The starting design is an antibody Fv modelled against a putative pterin-4-alpha-carbinolamine dehydratase from Bacillales. It lies across the target's strands and their adjoining loops, with the heavy chain also reaching a helix. Every structure and binding outcome described here is a computational prediction, not a measurement.

Target sequence: MERLSDEQVQQELDKLPNWKLVDEKWIRRRYKFKDYLDGVEFVRKVAEYAESKNHHPNIAIDYKVVTLKISSWEMRGLTDLDFEMVHHFDELYEG

Starting design: VH: QITLKESGPTLVKPTQTLTLTCTVSGFSLTSYFVHWIRQPPGKALEWLGVIYGGGATQYNAAFMSRLTITKDNSKNQVVLTMNNMDPVDTATYYCARSDDSIDAFDYWGQGTLVTVSS VL: DIQMTQSPSSLSASVGDRVTITCKASQDIGKYLAWYQQKPGKAPKLLIYDGSNRYTGVPDRFSGSGYGTDFTFTISSLQPEDIATYFCQQYLEVLYTFGQGTKLEIK

The predicted pose of the binder on its target:
Amino acid sequence: MERLSDEQVQQELDKLPNWKLVDEKWIRRRYKFKDYLDGVEFVRKVAEYAESKNHHPNIAIDYKVVTLKISSWEMRGLTDLDFEMVHHFDELYEG
Amino acid sequence: QITLKESGPTLVKPTQTLTLTCTVSGFSLTSYFVHWIRQPPGKALEWLGVIYGGGATQYNAAFMSRLTITKDNSKNQVVLTMNNMDPVDTATYYCARSDDSIDAFDYWGQGTLVTVSS
Amino acid sequence: DIQMTQSPSSLSASVGDRVTITCKASQDIGKYLAWYQQKPGKAPKLLIYDGSNRYTGVPDRFSGSGYGTDFTFTISSLQPEDIATYFCQQYLEVLYTFGQGTKLEIK
Repeated sequence: MERLSDEQVQQELDKLPNWKLVDEKWIRRRYKFKDYLDGVEFVRKVAEYAESKNHHPNIAIDYKVVTLKISSWEMRGLTDLDFEMVHHFDELYEG
Repeated sequence: QITLKESGPTLVKPTQTLTLTCTVSGFSLTSYFVHWIRQPPGKALEWLGVIYGGGATQYNAAFMSRLTITKDNSKNQVVLTMNNMDPVDTATYYCARSDDSIDAFDYWGQGTLVTVSS
Repeated sequence: DIQMTQSPSSLSASVGDRVTITCKASQDIGKYLAWYQQKPGKAPKLLIYDGSNRYTGVPDRFSGSGYGTDFTFTISSLQPEDIATYFCQQYLEVLYTFGQGTKLEIK
């Protein structure tokens, strides 16, 4: 598992219009929910998935909005795993 | 003092390429994000795209095919290039700053009006 | 896309009046709404972020409230220097979208 080059990060980010690149090392998305408990259930699913990958996003719940932010901080950047996981987070939200 | 200033041509002919430069002062382009936003006469502002501190970009899908944002950190310059200009692209063009602690645009340039006409 | 609708589109008021402008989002945007002031011929200024937080150096007469879809911007006592266009912006999602603006004039 290697840190992606800037060009690779751009290619992955182009596939993820709802994700924002923050401080060059993290990607972040906000997810909105109609009901508070739906957001909590989403967090439960995200947490189970993150545990299975032994790689964990920062998770914040602000009432009906959940913010996910992820990085491979030991690599001081983003990896293929980060992008694999955020695609799955989006599937969990949509599905 | 934090400033942003747009410069470039004020008149462009249809089909030509527009190039605008945002010159910044008082902050580093490696630490902050610069956006391009435009306002057609009498209409709402439209977000065009952003260049992040590390040089990655994201664009509004409506403009993605003809829009490029680049920067030169050492010159404190962010450049908007927009191909195949049309009269409907007549607007005031702004550059604006954001970061990851305040997602809103805390500093803006004064804007530059670009007219696209034959 | 999240559409932002402001009302009114223009407003005329007297010095000292309480002024209220509203912004409605087509989808729930949580708190992620900003208000801007743009005086004629000048750069826009950020006044309010996260729905109700006053940006640094912004006078106390400017305030914001709301959550979800309905947001209100208030000037508690209008001053002559407040002649400007005011607009809202959502930043829940990266495709940032703006209200069409409210032009404020002094009677």

Residues are numbered sequentially along each chain, not by an antibody scheme, and binder residues are marked heavy or light.

Heavy D103 forms salt bridges with a basic cluster on the target, K20, R28 and R30. Heavy F33 and Y52 cover the target's K20 to V22 strand, while CDR-H2 hydrogen bonds to target Q10, W19 and E24. Light Y32 and L92 rest on target R30 and V65, flanked by salt bridges from light K31 to target D62 and light E93 to target K32.

## Heavy Y52->R and D100->T

Heavy Y52 lies against target L13, K20 and L21, while heavy D100 in CDR-H3 touches target V22, close to the like charge of D23. With both replaced, the variant ranks far lower than the start. No reliable pose emerges. Arginine may suit this largely nonpolar patch poorly, but the two effects cannot be separated.

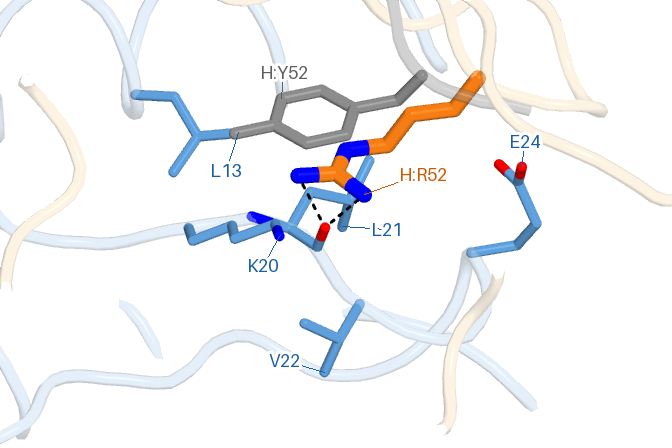
Heavy Y52->R, with the old side chain gray, the new one orange, and target L13, K20, L21, V22 and E24 blue. These views use one predicted model apiece and draw its polar contacts as dashes; the text follows the consensus of the predictions, so the two can differ.

## Heavy Y52->F

This substitution keeps the ring that meets target L13, K20 and L21 and removes only its hydroxyl. Predicted affinity decreases, and the binder's placement becomes uncertain. The hydroxyl seems to matter, although the starting contacts show no hydrogen bond that would explain why.

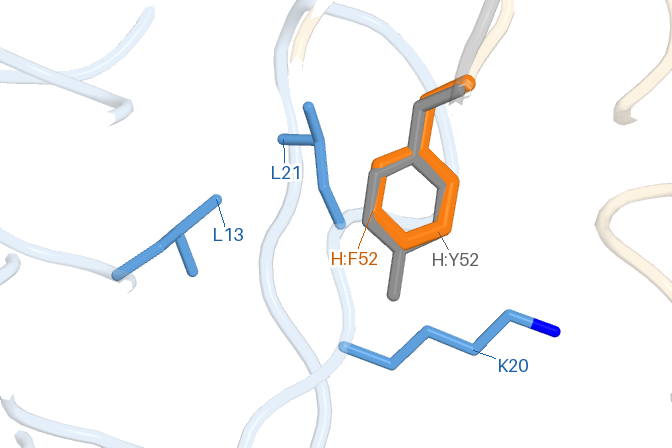
Heavy Y52->F beside target L13, K20 and L21.

## Heavy G55->L

Heavy G55 in CDR-H2 only grazes target Q10. With leucine there, predicted affinity is essentially unchanged. The new side chain has the same marginal contact, suggesting that it adds bulk outside the interface, and it is not kept.

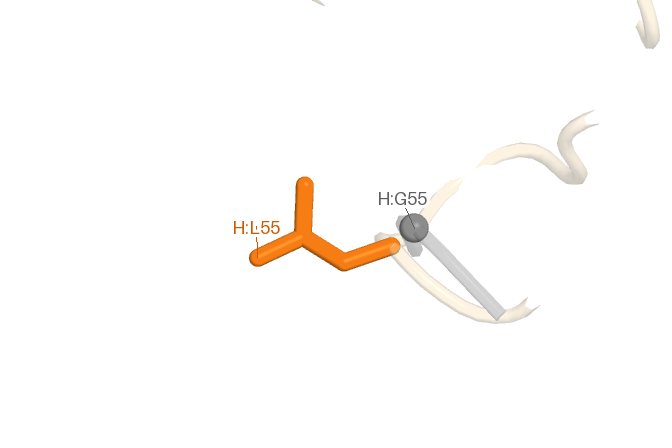
Heavy G55->L, with no target residue near enough to be drawn.

## Heavy D103->Y

Tyrosine replaces the CDR-H3 aspartate that pairs with target K20, R28 and R30. The modelled interface deteriorates sharply, leaving no dependable pose. The likely cause is that a bulky neutral ring cannot balance the clustered positive charge as a compact carboxylate does.

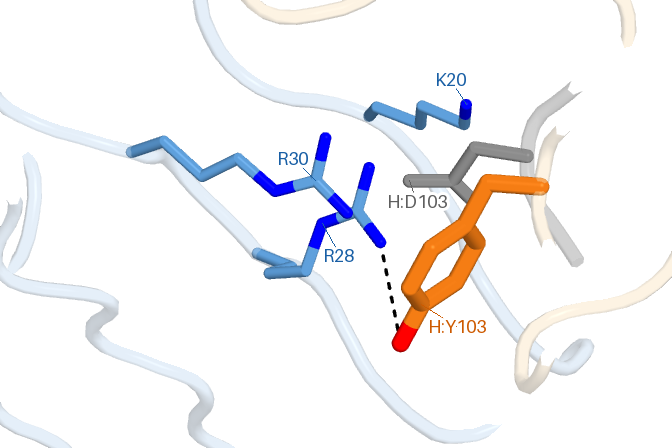
Heavy D103->Y with target K20, R28 and R30.

## Light Y32->S

Light Y32 in CDR-L1 lies over target R30 and V65. The serine variant comes out behind in the prediction and cannot be placed with confidence. Serine is probably too short to cover the arginine and valine as the ring does.

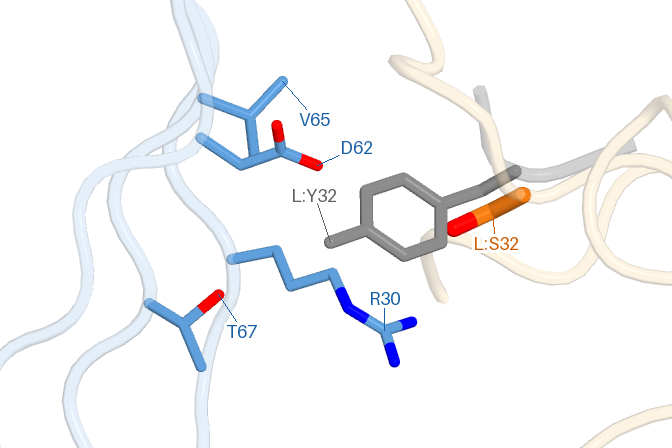
Light Y32->S, laid onto the earlier design's pose, with target R30, D62, V65 and T67.

## Light Y32->E

The same tyrosine on target R30 and V65 now becomes glutamate. Predicted affinity is far lower than for the start, and the pose is unresolved. Glutamate could in principle pair with the arginine, but both replacements point to a need for the ring's broad surface. Repulsion from nearby target D62 may add to the cost.

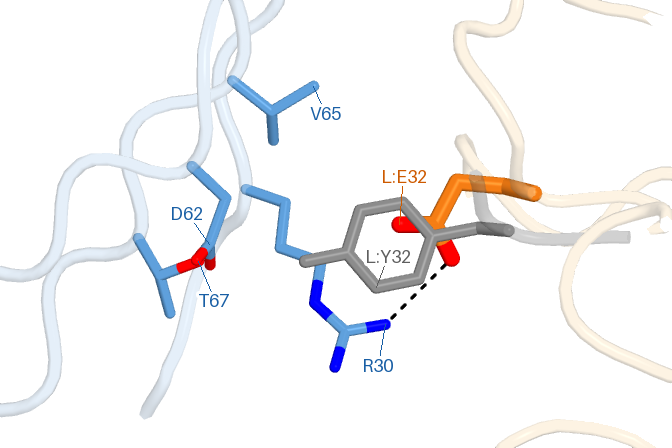
Light Y32->E with target R30, D62, V65 and T67.

## Heavy F33->W

Heavy F33 in CDR-H1 contacts target K20 and V22, and tryptophan enlarges its ring. The variant ranks lower. It yields no trustworthy contacts, but a plausible reading is that space against this strand is limited.

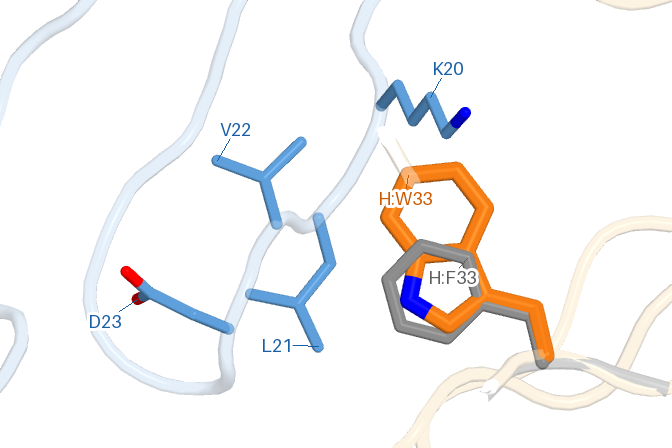
Heavy F33->W, laid onto the earlier design's pose, with target K20, L21, V22 and D23.

## Light G30->V

Light G30 in CDR-L1 just brushes target V65. Introducing valine decreases predicted affinity greatly, and no clear pose remains. There may be no room for a branched side chain, or the loop may need a backbone shape that only glycine adopts easily.

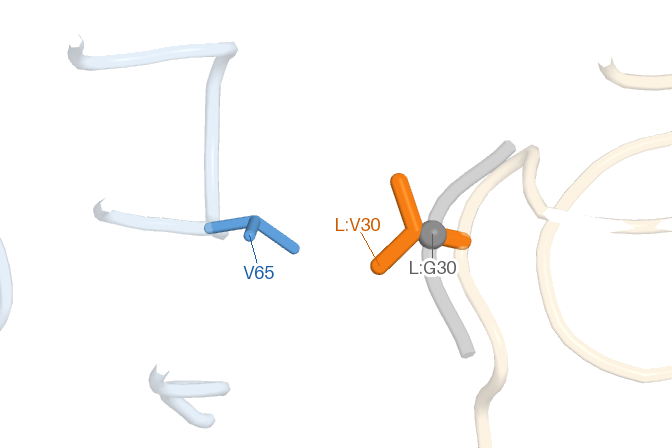
Light G30->V near target V65.

## Light V94->K

Light V94 in CDR-L3 leans on target K20. The lysine variant ranks about level with the start and is not kept. It exchanges that packing for a hydrogen bond to the backbone of target P17, apparently an even trade.

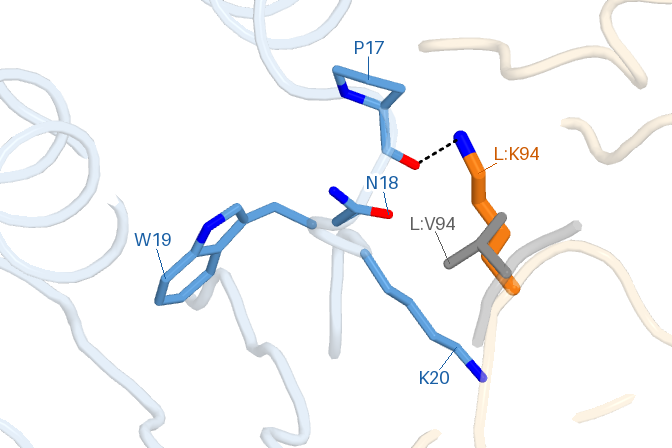
Light V94->K with target P17, N18, W19 and K20.

## Heavy G54->K

Heavy G54 in CDR-H2 hydrogen bonds through its backbone to target E24. Lysine leaves predicted affinity about where it was, so the start remains the running best.

The backbone bond survives, and heavy G53 gains one to target E24 as well. The lysine lies against target D6 and E24 and forms a salt bridge with D6. Its closeness to positively charged target R3, together with the cost of shedding water, may cancel those gains.

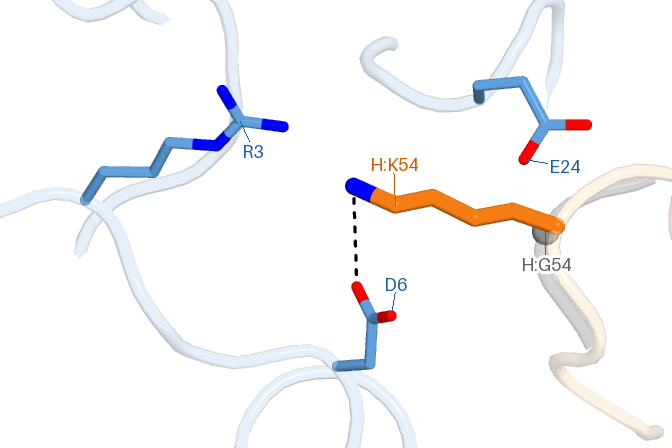
Heavy G54->K among target R3, D6 and E24.

## Heavy F33->S

Serine replaces the ring that touches target K20 and V22. Predicted affinity is far higher, and this variant becomes the running best.

Heavy S33 has no consistent target contact, while heavy G53 gains a backbone hydrogen bond to target E24. That bond also appears with heavy G54->K without net benefit, so it is an incomplete explanation. Given the tryptophan result, the likelier reason is that a large side chain here crowds the strand and a small one lets neighbouring loops settle.

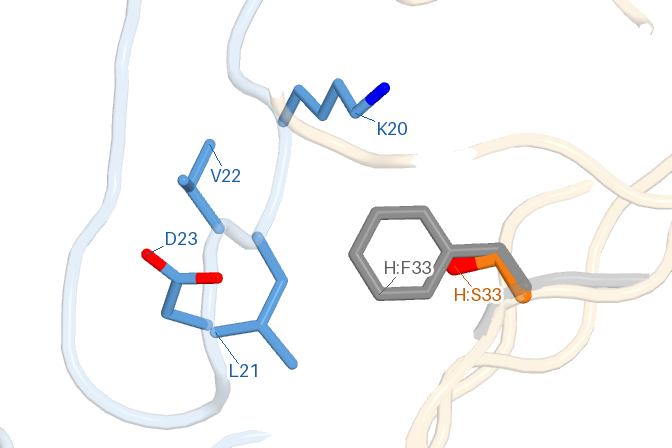
Heavy F33->S with target K20, L21, V22 and D23.

## Light V94->F

With heavy S33 in place, phenylalanine replaces the light-chain valine that meets target K20. The modelled interface improves, and the substitution is carried forward. The ring touches the same lysine, probably covering more of its aliphatic stem than valine can.

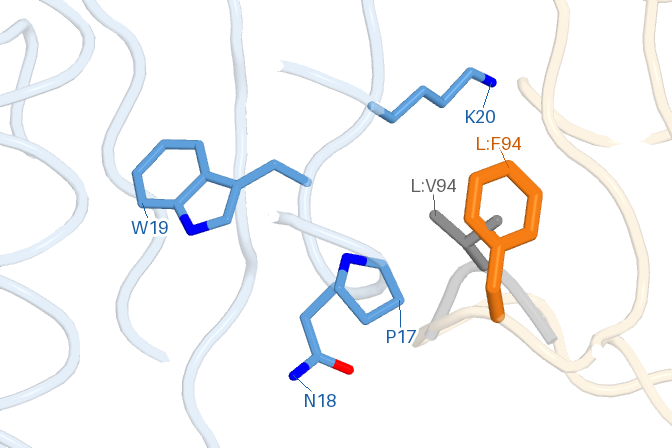
Light V94->F with target P17, N18, W19 and K20.

## Heavy T57->P

Heavy T57 in CDR-H2 makes a backbone hydrogen bond to target Q10. The proline variant ranks far lower than the running best.

Proline still touches target Q10, and heavy M64 now meets target D14, but the hydrogen bond is gone. So are those from heavy G54 to target E24 and from light Y67, a framework residue, to target D62. Proline lacks an amide hydrogen and restricts the backbone, which may shift how the whole Fv sits.

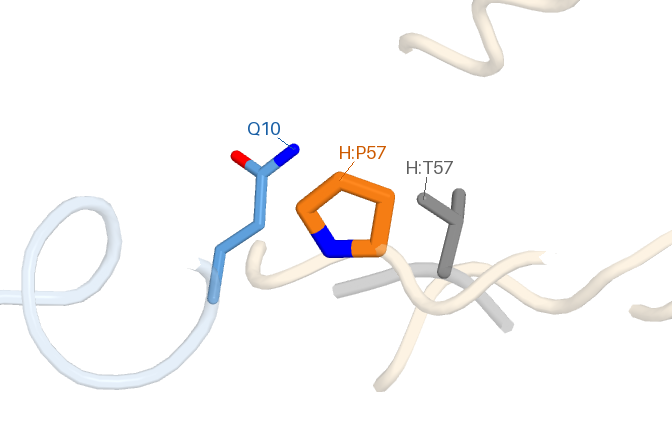
Heavy T57->P beside target Q10.

## Light L92->E

Light L92 in CDR-L3 nestles among target R30, K32 and V65. With glutamate, the design comes out far behind in the prediction and has no settled pose. Despite the positive charges nearby, this spot appears to need nonpolar contact with the valine and the stems of the basic side chains.

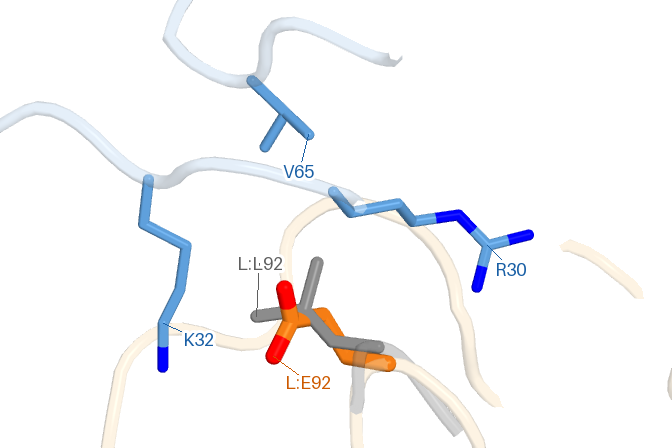
Light L92->E with target R30, K32 and V65.

## Heavy G54->I

The glycine whose backbone bonds to target E24 now becomes isoleucine. Predicted affinity increases, and heavy I54 joins heavy S33 and light F94 in the running best.

Isoleucine contacts target D6, V9, L21 and E24, although the backbone bond is no longer seen and light E93 loses its salt bridge with target K32. Covering nonpolar target V9 and L21, which lysine does not do in its earlier background, plausibly outweighs those losses.

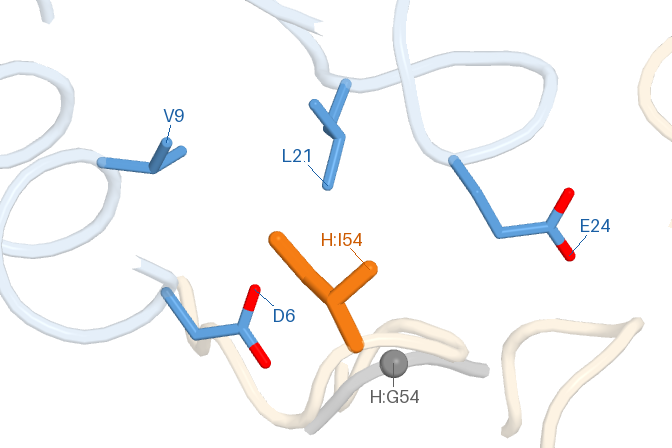
Heavy G54->I with target D6, V9, L21 and E24.

## Heavy S98->L and light F94->T

Heavy S98 in CDR-H3 has no regular target contact, and light F94 rests on target K20. The double variant comes out ahead in the prediction, and both substitutions are kept.

Heavy L98 only skims target K20. Light T94 retains contact with that lysine, adds target N18 and hydrogen bonds to the backbone of target P17. Threonine may help by combining packing with polar contact, or leucine may support its own loop, but neither is tested alone.

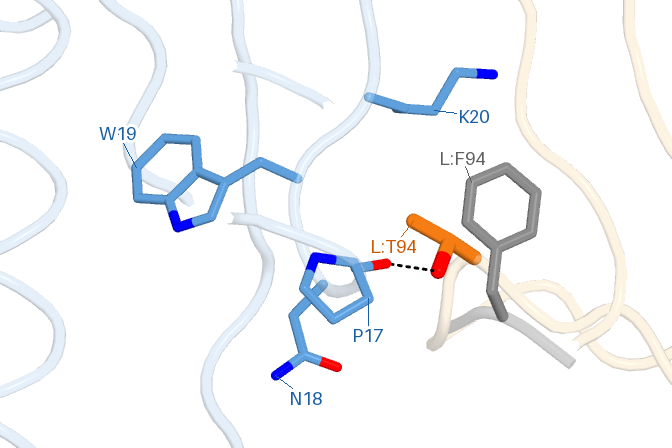
Light F94->T with target P17, N18, W19 and K20.

## The resulting design

The best design overall carries heavy F33->S, G54->I and S98->L with light V94->T, and it ranks far higher than the start.

Final design: VH: QITLKESGPTLVKPTQTLTLTCTVSGFSLTSYSVHWIRQPPGKALEWLGVIYGIGATQYNAAFMSRLTITKDNSKNQVVLTMNNMDPVDTATYYCARLDDSIDAFDYWGQGTLVTVSS VL: DIQMTQSPSSLSASVGDRVTITCKASQDIGKYLAWYQQKPGKAPKLLIYDGSNRYTGVPDRFSGSGYGTDFTFTISSLQPEDIATYFCQQYLETLYTFGQGTKLEIK

Its interface is predicted with confidence. Heavy G53 and I54 both make backbone hydrogen bonds to target E24, and light Y96 hydrogen bonds to target K20.

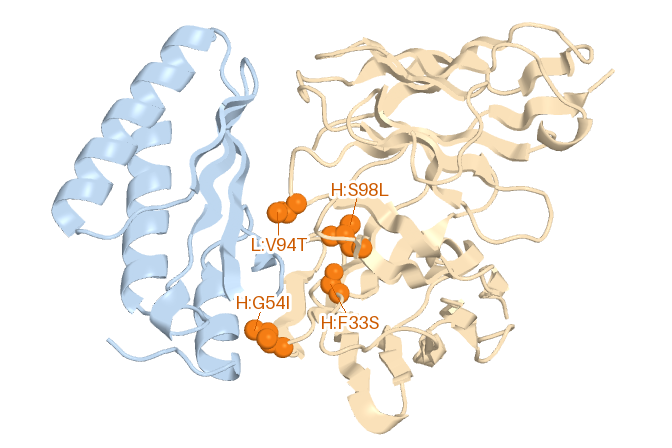
The final complex, with the target pale blue, the binder pale orange and side chains that differ from the start as orange spheres.

## What this target wants

The predictions favor a carboxylate at heavy 103 facing target K20, R28 and R30, surrounded by packing from tyrosine at heavy 52, tyrosine at light 32 and leucine at light 92. They also favor a small residue at heavy 33 and a hydrophobic one at heavy 54 that reaches target V9 and L21. Light 94 is more tolerant, doing well as phenylalanine or, alongside heavy L98, as threonine.

The changes to avoid, on the same computed evidence, are large rings at heavy 33, branching at light 30 and proline at heavy 57. The target's basic face does not reward negative charge everywhere: at light 32 and 92, the predictions strongly favor the packing residues over glutamate.